# Antibody Fv variants against a Micromonospora NIPSNAP family containing protein

Target, the NIPSNAP family containing protein from Micromonospora: MRTVQIRTYSVRKGRLDEWVQAWRTLVVPLRREFGFEVHGSWVDRERDAHVWVISYDGDQSFEEANAAYWASPQRKQLGLDPGEFLVGEEVRTVEQVL

Starting Fv, numbered sequentially along each chain: VH: EVQLVQSGAEVKKPGASVKVSCKASGYTFTSFYMHWVRQAPGQGLEWIGYINPKYGETTYRRKFQGRVTMTADTSTSTVYMELSSLRSEDTAVYYCAREAEDTFFRSLEYWGQGTLVTVSS VL: DVQVTQSPSSLSASVGDRVTITCRSSQSTLKPDFPYFTSWYLHKPGKAPQLLIYENSERASGVPDRFSGSGSGTDFTLTISSLQPEDFATYYCQQANFLGSTFGQGTKVEIK

Every structure and binding outcome here comes from prediction rather than measurement.

## Trial 1: VL P35V

If VL P35V is tested, it should come out about level with the starting design. The CDR-L1 proline rests against target W70, and valine extends that contact to N66 and A67. The wider coverage brings no evident benefit, so proline stays.

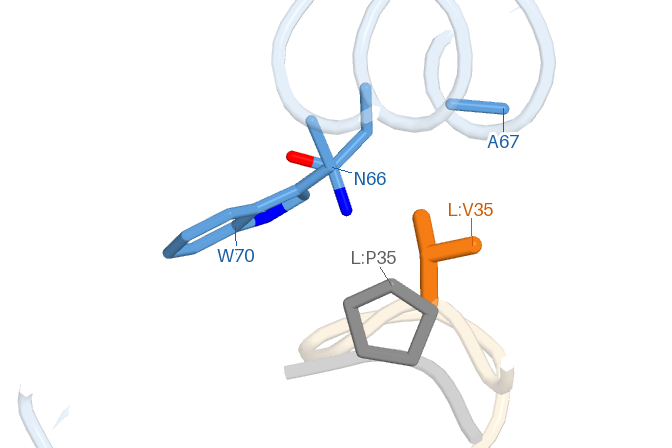
VL P35V, with the old side chain gray, the new one orange, and target N66, A67 and W70 blue. Here and below, any dashes link polar atoms that lie close in one sampled model; only those that persist from model to model count as bonds in the text.

## Trial 2: VL F98P

Relative to the starting design, VL F98P is predicted to favor complex formation. In CDR-L3, phenylalanine covers target P82, G83 and L86, whereas proline keeps only P82. Elsewhere, VL P32 gains backbone hydrogen bonds to target R7 and N66, although VL D33 loses its salt bridge to target R31. The smaller ring may let CDR-L1 settle differently. The substitution is carried forward.

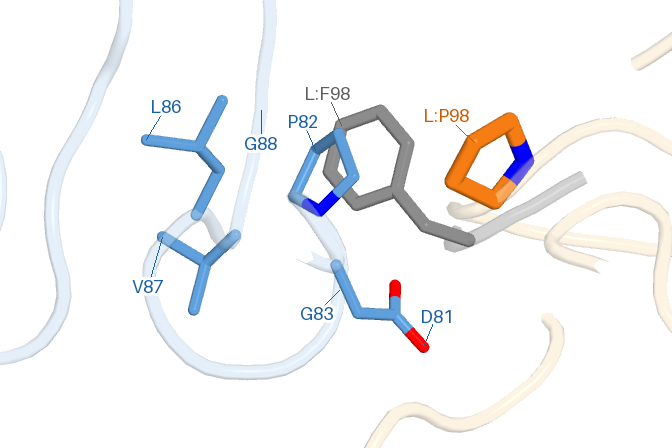
VL F98P beside target P82, G83 and L86.

## Trial 3: VH D102G and VH T103S

Predicted affinity following VH D102G and VH T103S is maintained relative to the best design so far. Position 102 of CDR-H3 only grazes target K76 with either residue, and 103 has no steady partner, which may explain the tolerance. Neither is kept.

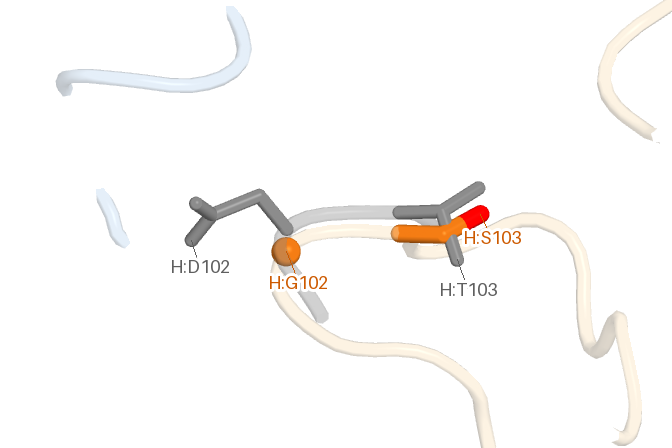
VH D102G and VH T103S, with no target residue near enough to draw.

## Trial 4: VH F104A and VL L99Y

In the presence of VH F104A and VL L99Y, modelled binding appears greatly diminished. The CDR-H3 phenylalanine lies against target W70, K76, L80 and D81, a surface alanine hardly reaches. In CDR-L3, tyrosine keeps target L86, trades G88 for V87 and hydrogen-bonds to E89. The missing phenyl ring is a plausible cause, but neither substitution is isolated. Both are dropped.

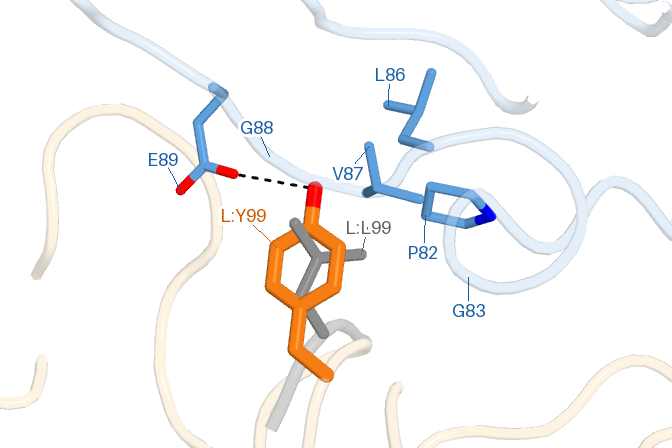
VL L99Y beside target L86, V87, G88 and E89.

## Trial 5: VH Y33F

For VH Y33F, the computed binding verdict is favorable. This CDR-H1 residue gives up its hydrogen bond to the target E84 backbone and now packs against E84 as well as D81 and G83. VH Y50 gains a hydrogen bond to the target G83 backbone. Removing the hydroxyl may allow a closer fit, and phenylalanine is carried forward.

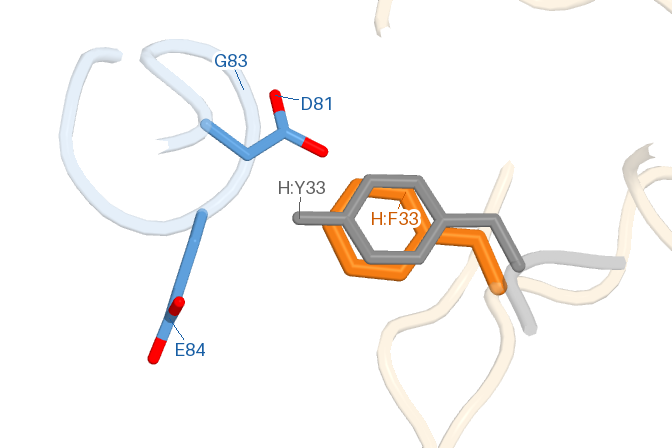
VH Y33F beside target D81, G83 and E84.

## Trial 6: VH Y55R and VL F37Y

The binder with VH Y55R and VL F37Y is a stronger predicted hit than the best design so far. In CDR-H2, arginine keeps tyrosine's contact with target R15 but brings like charges together. In CDR-L1, tyrosine sits more loosely on target W70 and A71 than phenylalanine does. These local changes do not explain the gain, though VL D33 regains its salt bridge to target R31. Both substitutions are kept.

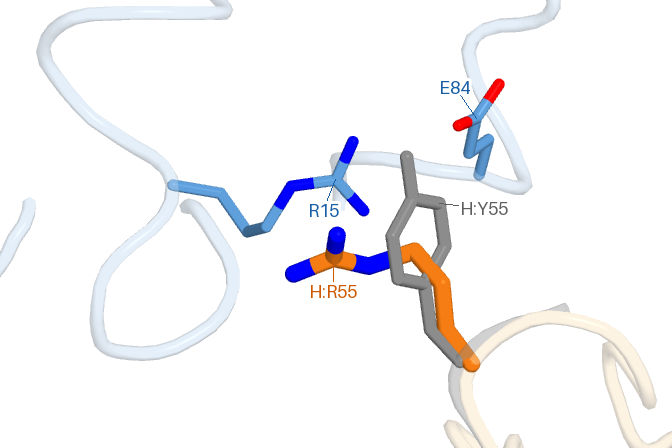
VH Y55R beside target R15 and E84.

## Trial 7: VH F33Y

If VH F33Y is tested, it should fall behind the best design so far. Phenylalanine packs against target G83 and E84, while the restored tyrosine only brushes them, without its earlier hydrogen bond. VH Y50 also loses its packing against target G83. As in trial 5, the hydroxyl seems to hinder the fit, so phenylalanine stays.

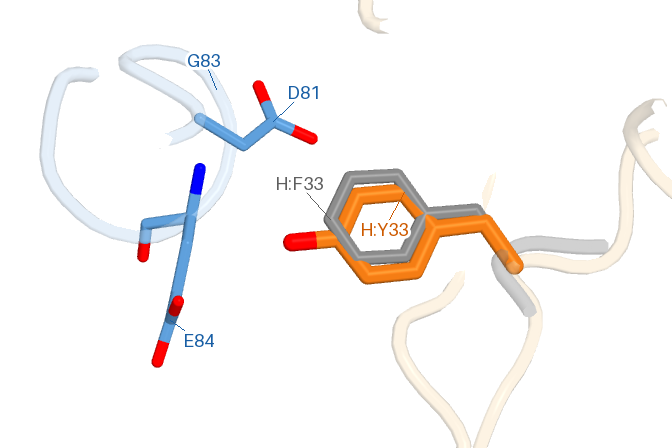
VH F33Y beside target D81, G83 and E84.

## Trial 8: VL K31R

Relative to the best design so far, VL K31R seems to leave modelled complex formation unaffected. The CDR-L1 lysine leans on target T93, whereas arginine merely skims target N66. The lysine contact looks dispensable, but the substitution is not adopted.

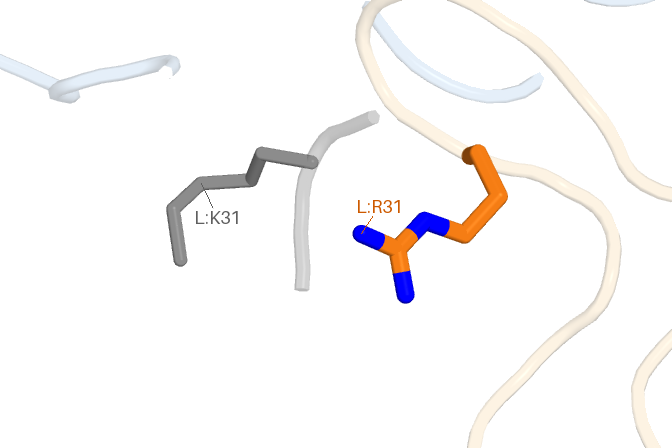
VL K31R, with the old binder laid onto the new pose and no target residue near enough to draw.

## Trial 9: VL F34I

Following VL F34I, computed affinity holds roughly steady. Isoleucine in CDR-L1 retains target W70, P82 and E89 but loses the ring's contacts with Y9 and L86. New hydrogen bonds to target E89, from its own backbone and from VL N97, may compensate. Phenylalanine remains.

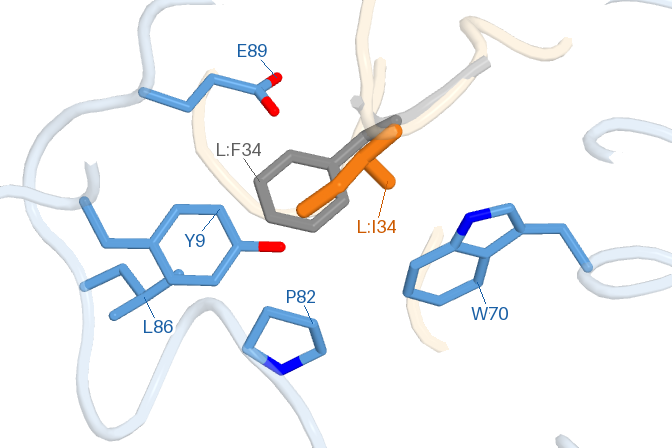
VL F34I among target Y9, W70, P82, L86 and E89.

## Trial 10: VH R55Y

With VH R55Y present, predicted binding appears unaffected. Tyrosine meets target R15 without arginine's like charge, and VL Y37 gains a hydrogen bond to the target W70 backbone. Since undoing this half of trial 6 costs nothing evident, VL F37Y is the likelier source of that gain. Arginine stays.

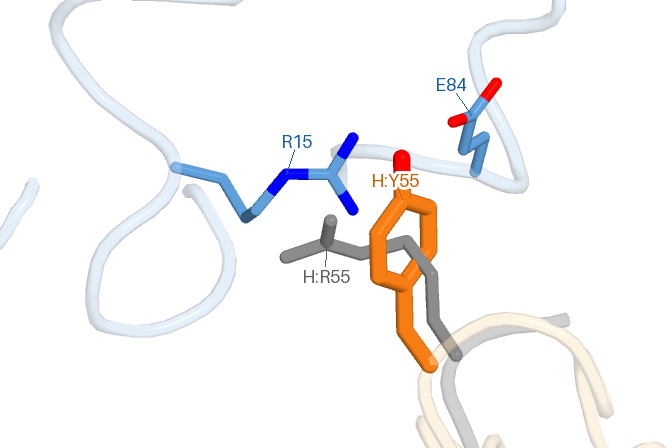
VH R55Y beside target R15 and E84.

## Trial 11: VL K31V

For VL K31V, the predicted binding verdict is neutral. Valine gives up lysine's contact with target T93 and only grazes Q5 and E63. Neither length nor positive charge seems necessary here. The best design so far is unchanged.

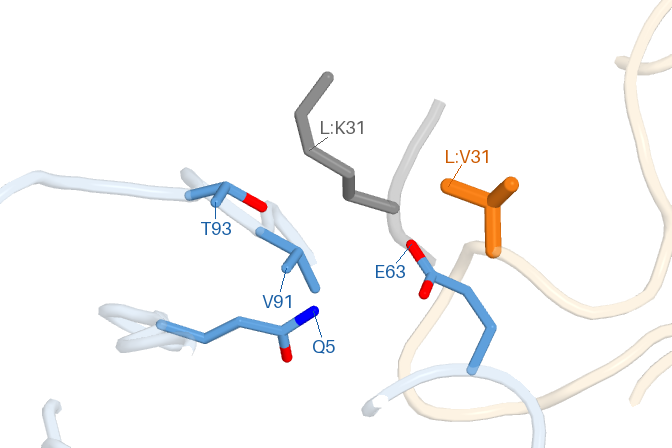
VL K31V near target Q5, E63, V91 and T93.

## Trial 12: VH E57D and VL P32G

The binder with VH E57D and VL P32G is expected to be comparable to the best design so far. In CDR-H2, the shorter aspartate still meets target R12 but loses glutamate's salt bridge to R15. In CDR-L1, glycine, like proline, makes only glancing contact around target N66 and V91. The salt bridge appears expendable in this pairing. Neither substitution is retained.

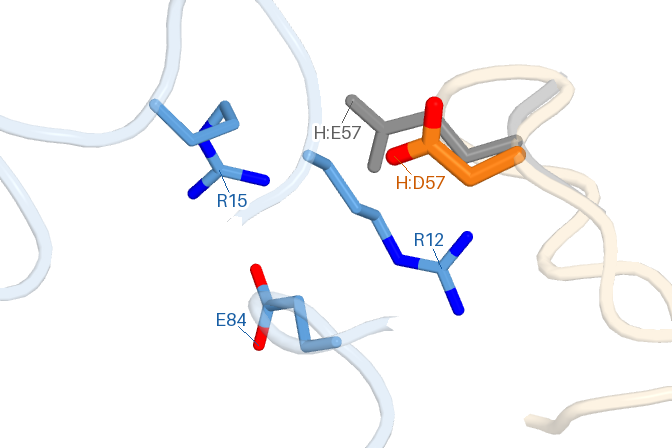
VH E57D beside target R12, R15 and E84.

## Trial 13: VH F104L and VH R106N

If VH F104L and VH R106N are tested together, they should come out far behind the best design so far. In the unchanged CDR-H3, phenylalanine lies along target G79, L80 and D81, and arginine forms a salt bridge with D81. The variant cannot be placed reliably on the target, so its contacts are unknown. Losing the ring, the charge or both could be responsible. Both substitutions are dropped.

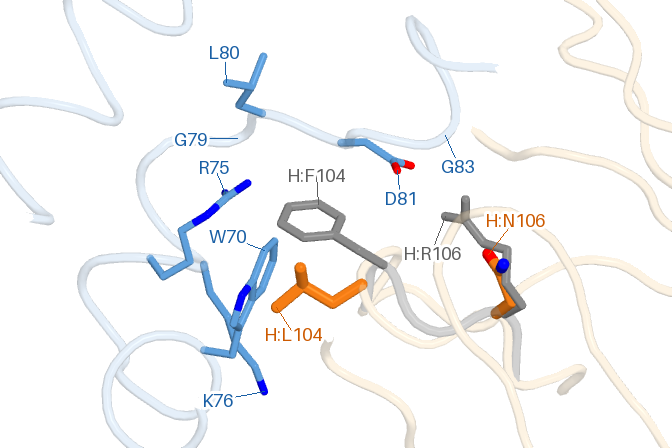
VH F104L and VH R106N, laid onto the earlier design's pose, near target G79, L80 and D81.

## Trial 14: VL F34P

Relative to the best design so far, VL F34P is predicted to leave complex formation about the same. Proline keeps target W70 and P82 while losing Y9, L86 and E89. Phenylalanine, isoleucine and proline all reach W70 and P82, suggesting that nonpolar contact there suffices. Proline is not adopted.

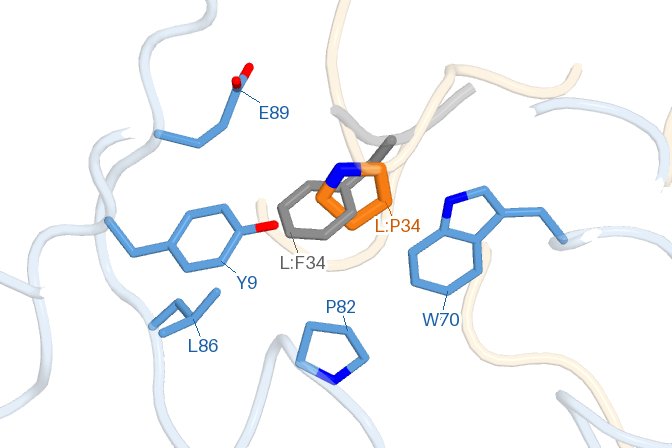
VL F34P among target Y9, W70, P82, L86 and E89.

## Trial 15: VH T58D

Predicted affinity following VH T58D is maintained. This CDR-H2 position hydrogen-bonds to target R12 through its backbone with either residue, which probably explains why the side chain matters little. Threonine stays.

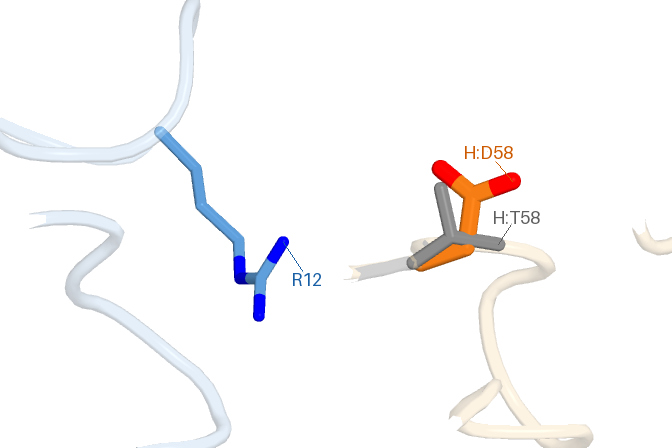
VH T58D beside target R12.

## The final design

The overall best carries VH Y33F, VH Y55R, VL F37Y and VL F98P. Its interface is modelled with confidence, and its predicted binding is far better than the starting design's.

Final sequence: VH: EVQLVQSGAEVKKPGASVKVSCKASGYTFTSFFMHWVRQAPGQGLEWIGYINPKRGETTYRRKFQGRVTMTADTSTSTVYMELSSLRSEDTAVYYCAREAEDTFFRSLEYWGQGTLVTVSS VL: DVQVTQSPSSLSASVGDRVTITCRSSQSTLKPDFPYYTSWYLHKPGKAPQLLIYENSERASGVPDRFSGSGSGTDFTLTISSLQPEDFATYYCQQANPLGSTFGQGTKVEIK

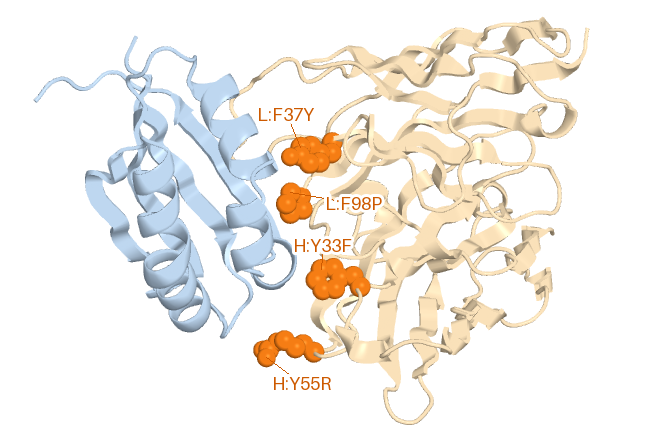
The final complex, with the target pale blue, the binder pale orange and side chains that differ from the start as orange spheres.

## What this target wants

The predictions favor a binder that grips the target from G79 to E84. That means phenylalanine rather than tyrosine at VH 33, and compact proline rather than phenylalanine at VL 98. In CDR-H3, they favor keeping an aromatic ring at VH 104 and a positive charge at VH 106, opposite target D81, although neither position is varied alone.

In CDR-L1, the models favor a nonpolar residue at VL 34 against target W70 and P82, and probably tyrosine at VL 37. Acidic VL D33 and VL E55 pair with target R7 and K76 respectively, but their importance is untested. VL 31, VL 35, VH 55 and VH 58 tolerate the alternatives tried.

The changes to avoid are a hydroxyl on the VH 33 ring and, above all, shrinking VH F104 alongside either VL L99Y or VH R106N, the combinations with the largest predicted losses.